# Substitutions in a nanobody designed against a Sphingomonas DUF4170 domain-containing protein

Target, the DUF4170 domain-containing protein from Sphingomonas: MSKMHLVFGGRVSDPQTLDFVDLKEVDLVGLFPDYESAEKAWRAAAQRTVDDAEMKYVVVPLHRLLEPELK

Starting nanobody (the binder), numbered sequentially along its chain: QVQLQESGGGLVQAGGSLRLSCAASGTDFILNLYGWYRQAPGKERELVAGILSPRIILYADSVKGRFTISRDNAKNTVYLQMNSLKPEDTAVYYCAVGDILSLLRGDSDLYWGQGTQVTVSS

Modelled complex:
């Protein structure tokens, strides 16, 4: 089972939250086959925007968000 | 009120094709994460394919190369094109959707459709 990780980011109203100012301006960096490659992409995106405190990037384990809860 | 309605299921011979549709309403989210799932009798429900955007797509290993997920934003509809069907693809197929930010924060779970039966005969 592939454990794909999504990296995305954008401008937030509060750097301690995920309240993106404009979801249409969200930067969908990419989907990566493992955490290590996603972390490298996340770090590169964070470094590219280091001078902009309102930009925030996250790594999302997309497969876990899609995992169903069974009864 | 999120509502999902699957259609396109049916009976097909092995090697055949079906196209499932999932019409969504009440999902005026910009970052909607959609998934197609299936559940055969006595088995756990499993992810078949997921889509966030045309470039952010994932598939279960068992369907790669045979199934294609896509979405039409104008129709608010997600599709699953199923080719080269096998008897082991027989299951109830479900569509699901969630707002990716709400899922990340734990504020909500996925919303589910009622399911559509796919039966592949040998």
């Amino acid at each position: 089972m592939s454990k794909m990780h999504l990296v995305f980011g954008g401008r937030v109203s509060d750097p301690q939250t995920l309240d993106f100012v404009d979801l249409k301006e969200v930067d969908l960096v990419g989907l990566f086959p493992d955490y290590e490659s996603a972390e490298k992409a996340w770090r590169a995106a964070a470094q590219r925007t280091v001078d902009d405190a309102e930009m925030k990037y996250v790594v999302v384990p997309l497969h876990r968000l899609l995992e169903p809860e069974l009864k | 009120q999120v509502q999902l309605q699957e259609s396109g299921g049916g009976l097909v011979q092995a090697g055949g094709s079906l196209r499932l549709s999932c019409a969504a309403s009440g999902t005026d989210f910009i970052l909607n994460l959609y998934g197609w799932y299936r559940q055969a009798p006595g088995k756990e429900r499993e992810l078949v394919a997921g889509i966030l955007s045309p470039r952010i797509i994932l598939y279960a290993d068992s369907v790669k190369g045979r199934f294609t997920i896509s979405r039409d934003n104008a129709k608010n509809t997600v599709y699953l094109q199923m080719n080269s069907l096998k008897p082991e693809d027989t299951a109830v197929y479900y569509c699901a959707v969630g707002d990716i930010l709400s899922l990340l924060r734990g504020d909500s779970d996925l919303y589910w459709g009622q399911g559509t039966q796919v039966t592949v005969s040998s």

All structures and changes in binding described here are computed predictions, not measurements.

## 1. Asp99 to Ser

Changing Asp99 to Ser in CDR3 of the starting binder is predicted to be beneficial. The aspartate has no lasting contact, and the serine only grazes target Leu65. Elsewhere, binder Leu31 gains target Phe8, while Ile56 and Leu58 change partners. Removing a charge beside a hydrophobic surface may let the loops settle differently. This variant becomes the template, the best design so far and the basis for further substitutions.

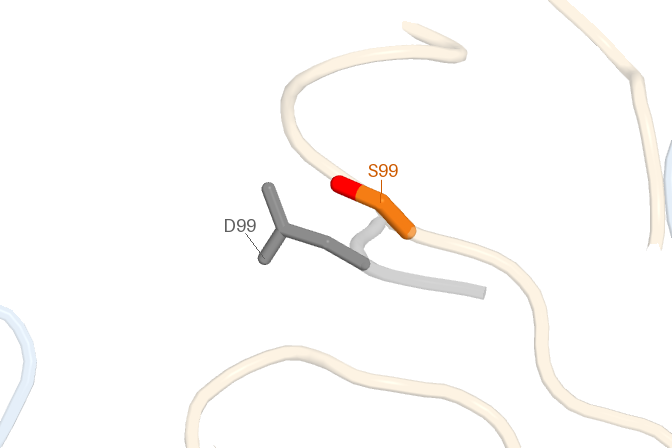
Asp99 to Ser, with the old side chain in gray and the new in orange; target residues, blue in the close-ups, are too distant to appear here. In every panel, a dashed line is a polar contact in that particular model; the text follows the consensus of the predictions, so the two can differ.

## 2. Leu31 to Ile and Ser99 to Thr

Computed binding drops sharply with Leu31 to Ile in CDR1 and Ser99 to Thr in CDR3. In the template, binder Leu31 rests against target Phe8 and Val26, but the variant cannot be placed reliably on the target. Both new side chains branch close to the backbone and may strain their loops, though either could be responsible. The template stands.

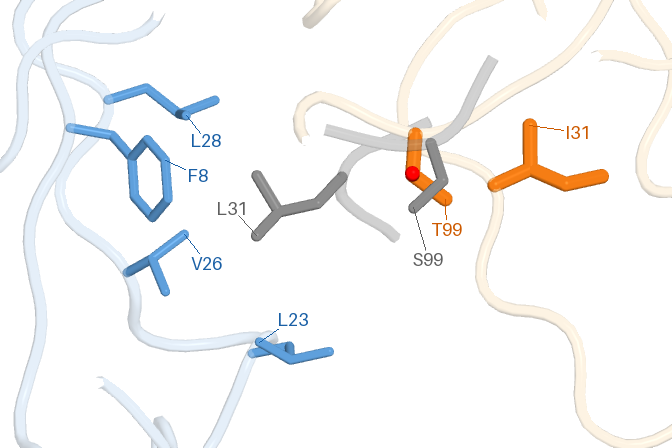
Leu31 to Ile and Ser99 to Thr, overlaid on the template's pose, with target Phe8, Leu23, Val26 and Leu28.

## 3. Ile100 to Leu and Leu104 to Ile

Together, the CDR3 substitutions Ile100 to Leu and Leu104 to Ile are predicted to be neutral. Binder position 100 keeps target Leu6 and Phe8 but loses Val60. Position 104 keeps target Leu18 and trades Val58 for Phe8 and Val60. The isomers seem to share out much the same hydrophobic patch, and neither is carried forward.

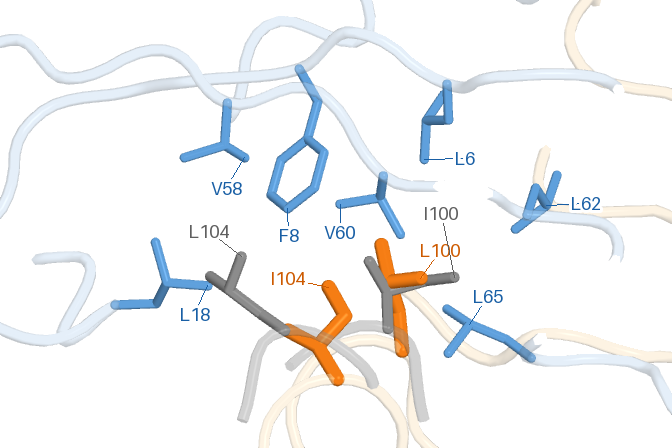
Ile100 to Leu and Leu104 to Ile among target Leu6, Phe8, Leu18, Val58 and Val60.

## 4. Leu110 to Arg

With Leu110 to Arg in CDR3, computed binding goes up. The leucine only brushes target Leu65. The arginine lies against that residue and hydrogen-bonds to the backbone of target Leu65, Glu67 and Glu69. Carbonyl groups are typically exposed where a helix ends, as it does here, which probably suits a long, positively charged donor. This variant is the new template.

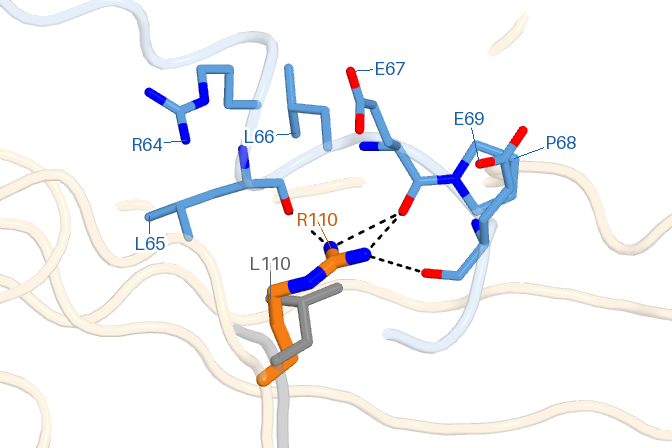
Leu110 to Arg beside the target stretch from Arg64 to Glu69.

## 5. Arg55 to Lys

Arg55 to Lys in CDR2 is predicted to be harmless, though it brings no gain. Neither side chain makes sustained contact with the target, and the positive charge is preserved, so there is little to change. The template keeps Arg55.

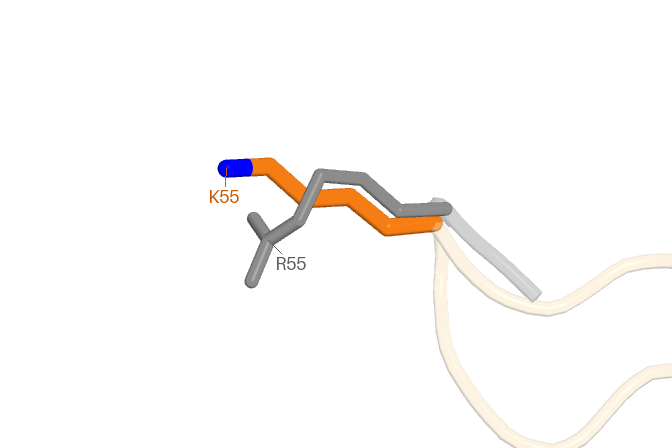
Arg55 to Lys, with no target residue near enough to be shown.

## 6. Leu103 to Phe

Replacing Leu103 with Phe in CDR3 is predicted to be deleterious. The leucine sits among target Val60, Pro61, Leu62, Arg64 and Leu65, and the ring keeps all but Leu62. Binder Tyr37 also loses its hydrogen bond to the backbone of target Leu65. A broad, rigid ring may fit less closely at the start of this helix, and Leu103 is retained.

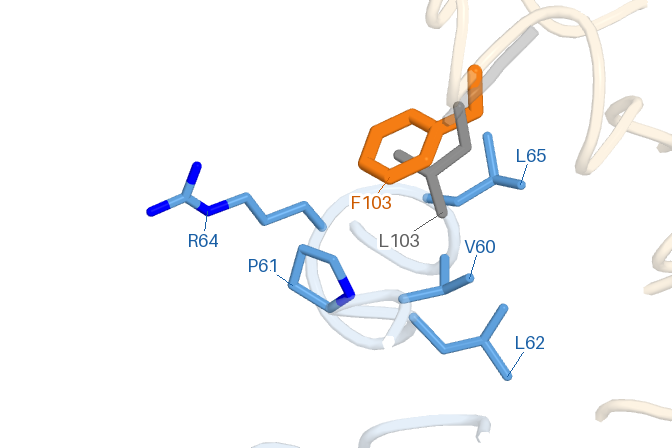
Leu103 to Phe against target Val60, Pro61, Leu62, Arg64 and Leu65.

## 7. Gly98 to Ile and Leu103 to Val

Pairing Gly98 to Ile with Leu103 to Val, both in CDR3, is predicted to be very harmful. The glycine lies at the fringe of target Leu65, whereas the isoleucine reaches Leu66. The shorter valine keeps only target Leu65, giving up Val60, Pro61, Leu62 and Arg64. Lost packing and crowding at the loop's base are both plausible causes, and the pair is dropped.

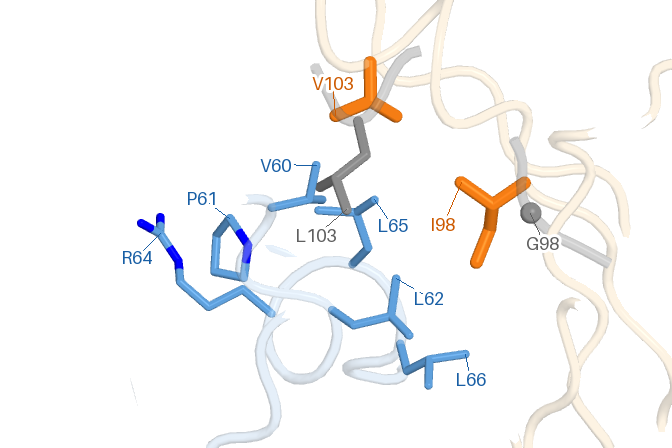
Gly98 to Ile and Leu103 to Val, with target Val60, Leu62, Leu65 and Leu66.

## 8. Leu52 to Ile and Ser108 to Ile

Leu52 to Ile in CDR2, combined with Ser108 to Ile in CDR3, is predicted to be helpful. Binder position 52 keeps target Leu6 and adds Leu62, while position 108 keeps target Arg64 and adds Leu65. Wider nonpolar coverage of the helix apparently outweighs losses elsewhere, including the hydrogen bond from binder Tyr37 to target Leu65. The credit cannot be divided, and both substitutions enter the template.

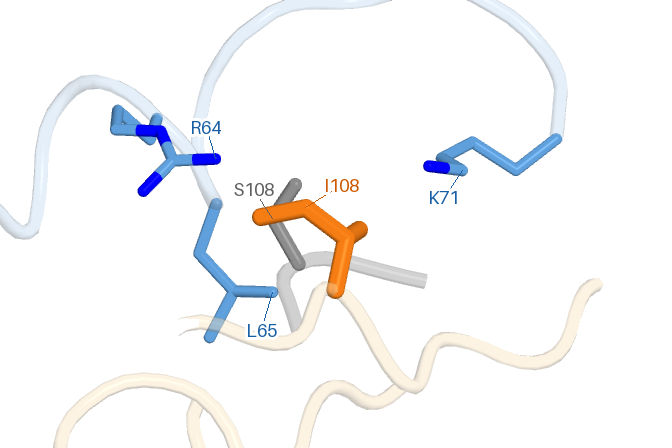
Ser108 to Ile near target Arg64, Leu65 and Lys71.

## 9. Gly106 to Pro

Computed binding goes down when CDR3 Gly106 is changed to Pro. Both residues merely skim target Arg64, and the contacts elsewhere, some gained and one lost, offer no clear explanation. The loop may need a backbone shape that glycine allows and proline does not. Gly106 stays.

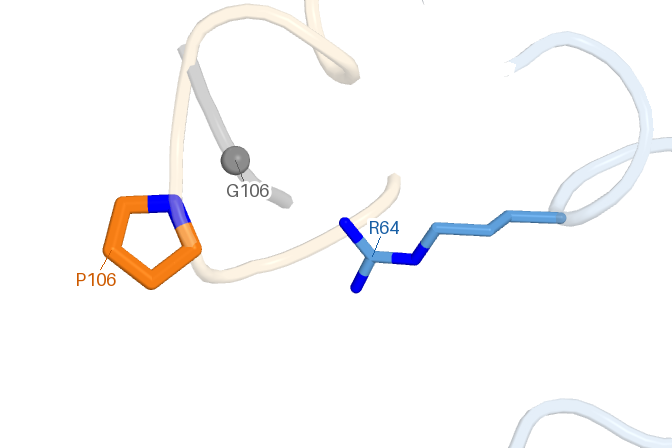
Gly106 to Pro next to target Arg64.

## 10. Leu31 to Tyr and Ile56 to Leu

The variant with Leu31 to Tyr in CDR1 and Ile56 to Leu in CDR2 is predicted to be strongly deleterious. The tyrosine leaves target Phe8 for Leu23, Val26 and Leu28, and hydrogen-bonds to the Leu23 backbone. Position 56 still meets target Leu28, Gly30 and Leu31. Binder Ile100 also loses target Phe8, so poorer coverage of that ring may matter, although neither substitution is isolated. The template is unchanged.

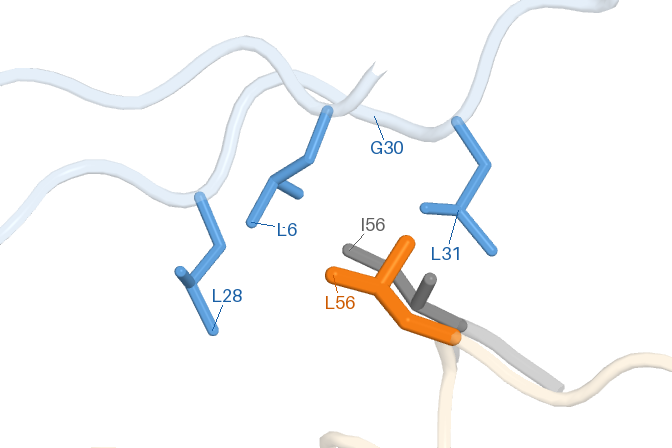
Ile56 to Leu, with target Leu6, Leu28, Gly30 and Leu31.

## 11. Gly106 to Ile and Ile108 to Ala

A large fall in computed binding follows Gly106 to Ile and Ile108 to Ala in CDR3. The new isoleucine finds no stable partner. The alanine gives up the contacts of Ile108 with target Arg64 and Leu65, and only just reaches Leu70. Uncovering the helix and restricting the loop could both contribute, and neither substitution is kept.

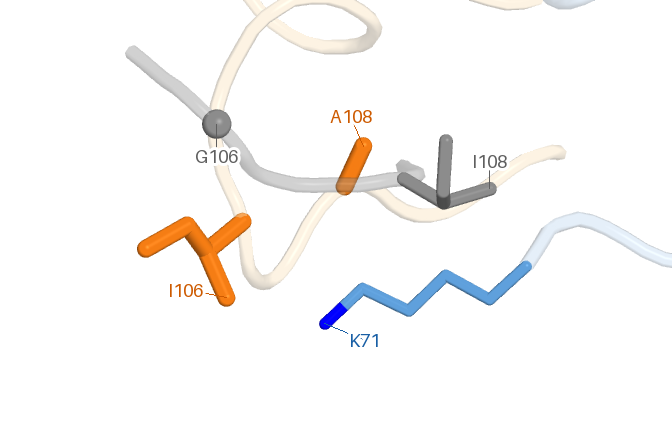
Gly106 to Ile and Ile108 to Ala, with the template overlaid on the variant's pose, near target Lys71.

## 12. Leu101 to Phe

Leu101 to Phe in CDR3 is predicted to be harmful. Both side chains contact target Phe20 and Leu23, and binder Tyr37 even regains its hydrogen bond to target Leu65. The contacts therefore do not explain the decline, though the ring adds bulk without finding a new partner. The template keeps the leucine.

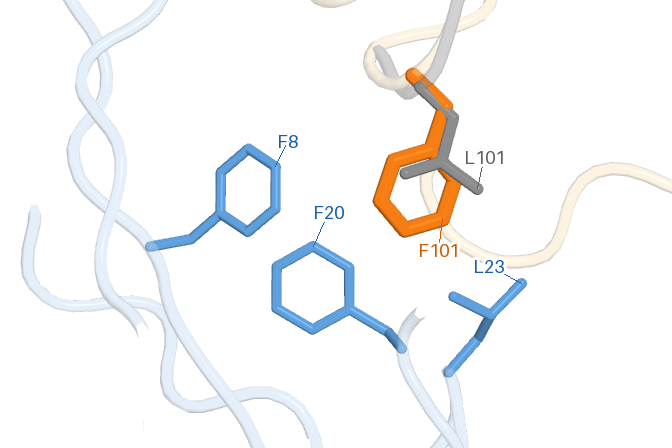
Leu101 to Phe beside target Phe8, Phe20 and Leu23.

## 13. Leu33 to Tyr

Changing Leu33 to Tyr in CDR1 lowers computed binding greatly. The leucine nestles against Leu62, Leu65 and Leu66 of the target helix, whereas the tyrosine holds only Leu66. Binder Ile52 and Ile100 also lose target Leu6. The site seems too tight for a large ring with a polar tip, and Leu33 remains.

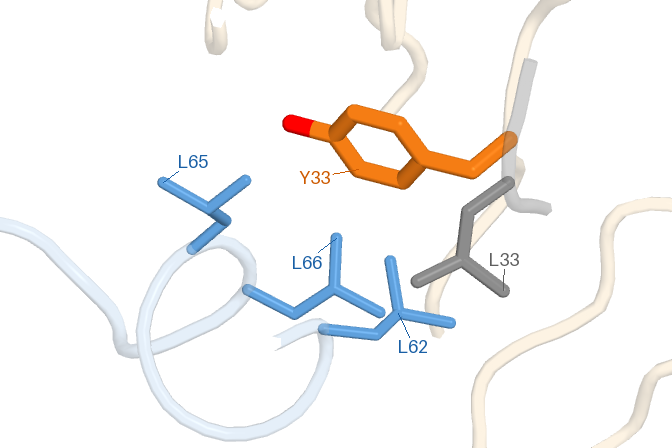
Leu33 to Tyr against target Leu62, Leu65 and Leu66.

## 14. Leu33 to Gln

The CDR1 substitution Leu33 to Gln is predicted to be highly deleterious. No dependable binding arrangement emerges, so new contacts cannot be assigned. Glutamine is near leucine in size, but its amide would face the target's leucine cluster with no side chain there to hydrogen-bond to. The site probably needs nonpolar character as well as fit. The variant is set aside.

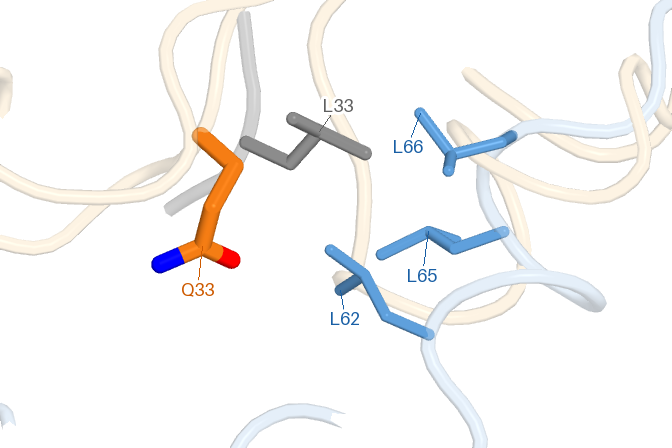
Leu33 to Gln, overlaid on the template's pose, with target Leu62, Leu65 and Leu66.

## 15. Leu33 to Val and Arg110 to Trp

With Leu33 to Val in CDR1 and Arg110 to Trp in CDR3, computed binding falls steeply. The valine no longer holds any of the target's helix leucines, presumably because it is too short. The tryptophan rests on target Pro68 and forfeits the arginine's hydrogen bonds to the Leu65 and Glu67 backbone. Either loss could account for the result, and the template stands.

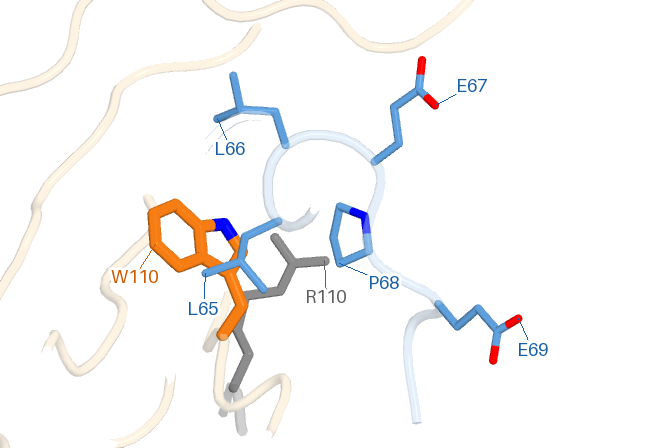
Arg110 to Trp alongside target Leu65, Leu66, Glu67, Pro68 and Glu69.

## 16. Arg110 to Asn

On its own, Arg110 to Asn in CDR3 is predicted to be deleterious. The backbone hydrogen bonds to target Leu65 and Glu67 disappear, leaving a glancing contact with Lys71. Asparagine can donate hydrogen bonds, but it is short and uncharged, which suggests that polarity alone is insufficient. Arg110 is retained.

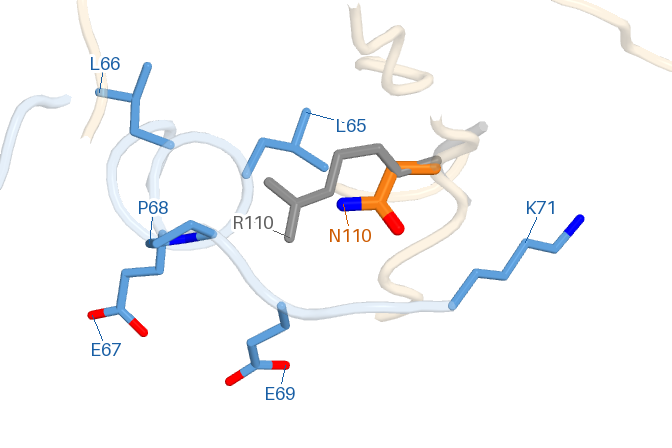
Arg110 to Asn, with target Leu65, Glu67, Pro68 and Lys71.

## 17. Leu104 to Arg

Computed binding declines with Leu104 to Arg in CDR3. The arginine meets the same target residues as the leucine: Leu18, Val58 and Val60. Its aliphatic stem can cover this patch, but holding a charge against nonpolar groups probably costs favorable interactions with water. The substitution is not adopted.

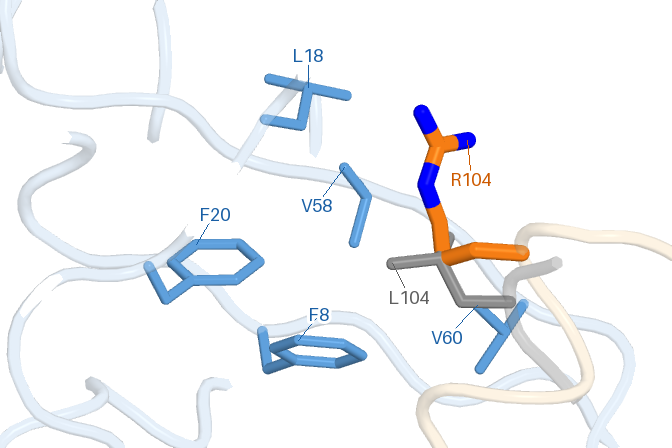
Leu104 to Arg among target Phe8, Leu18, Phe20, Val58 and Val60.

## 18. Arg110 to Lys

Arg110 to Lys in CDR3 is predicted to be neutral. The lysine preserves the hydrogen bonds to the backbone of target Leu65 and Glu67, although it no longer lies against Leu65. Beside the results for Leu and Asn, this suggests that reach and a positively charged donor are what count. The template keeps the arginine.

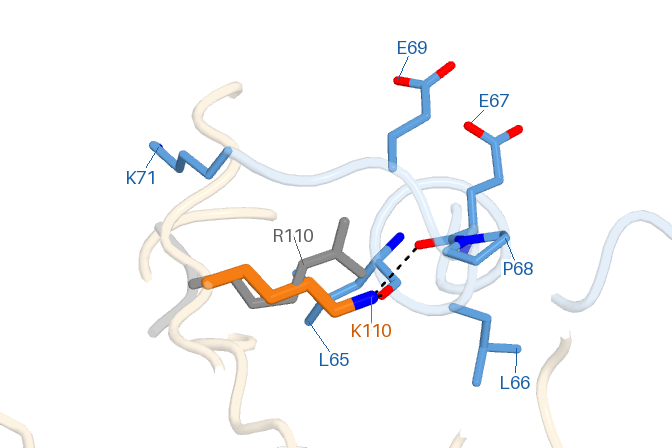
Arg110 to Lys near target Leu65, Glu67, Glu69 and Lys71.

## 19. Gly98 to Leu

Gly98 to Leu in CDR3 is predicted to be harmful. The leucine contacts target Leu65 and Leu66, where the glycine scarcely reaches Leu65. However, binder Leu33 loses target Leu65, and Ile52 and Leu103 lose target Leu62. The added side chain seems to displace neighbors that already fit, consistent with the earlier variant carrying Ile98. Gly98 stays.

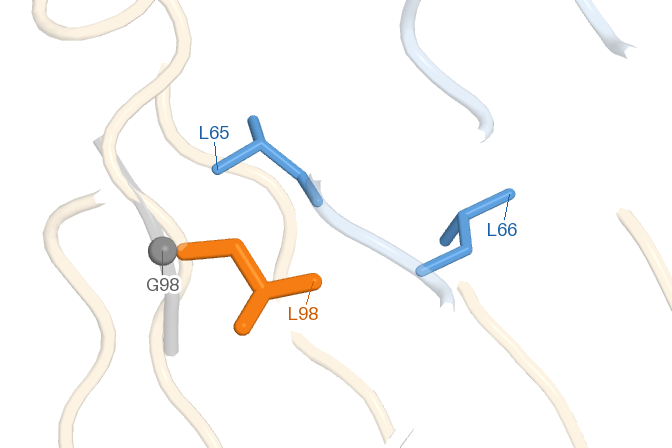
Gly98 to Leu beside target Leu65 and Leu66.

## Final design and preferences of the target

The best design is variant 8, which carries Leu52 to Ile, Asp99 to Ser, Ser108 to Ile and Leu110 to Arg. Its computed binding is far better than that of the starting nanobody, and its interface is predicted with confidence.

Final sequence: QVQLQESGGGLVQAGGSLRLSCAASGTDFILNLYGWYRQAPGKERELVAGIISPRIILYADSVKGRFTISRDNAKNTVYLQMNSLKPEDTAVYYCAVGSILSLLRGDIDRYWGQGTQVTVSS

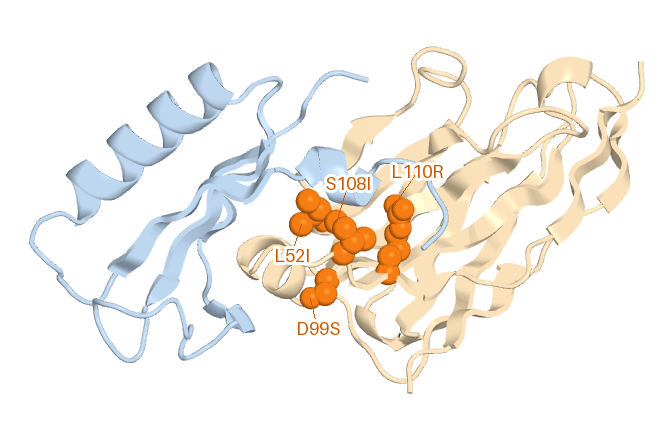
The final complex, with the target in pale blue, the binder in pale orange and the substituted side chains as orange spheres.

The predictions favor closely fitting aliphatic side chains over the target's helix at Leu62, Leu65 and Leu66. The binder covers it with Leu33 and Leu103, which fare worse in every variant that replaces them, along with Ile52 and Ile108. The adjoining target surface, including Leu6, Phe8, Leu18, Phe20, Val58 and Val60, takes leucine or isoleucine from binder positions 31, 100, 101 and 104. Binder Ile30, Ile56 and Leu58 and framework Tyr37, Arg45 and Leu47 complete the interface, though none is tested alone.

At the end of the helix, the predictions favor Arg or Lys at binder position 110, bonding to the target backbone at Leu65 and Glu67. They also favor glycine at binder positions 98 and 106, and serine over aspartate at 99. They disfavor aromatic rings at 33, 101 and 103, a polar amide at 33, a positive charge at 104 and a short side chain at 110. Extra bulk is best avoided wherever it displaces existing packing.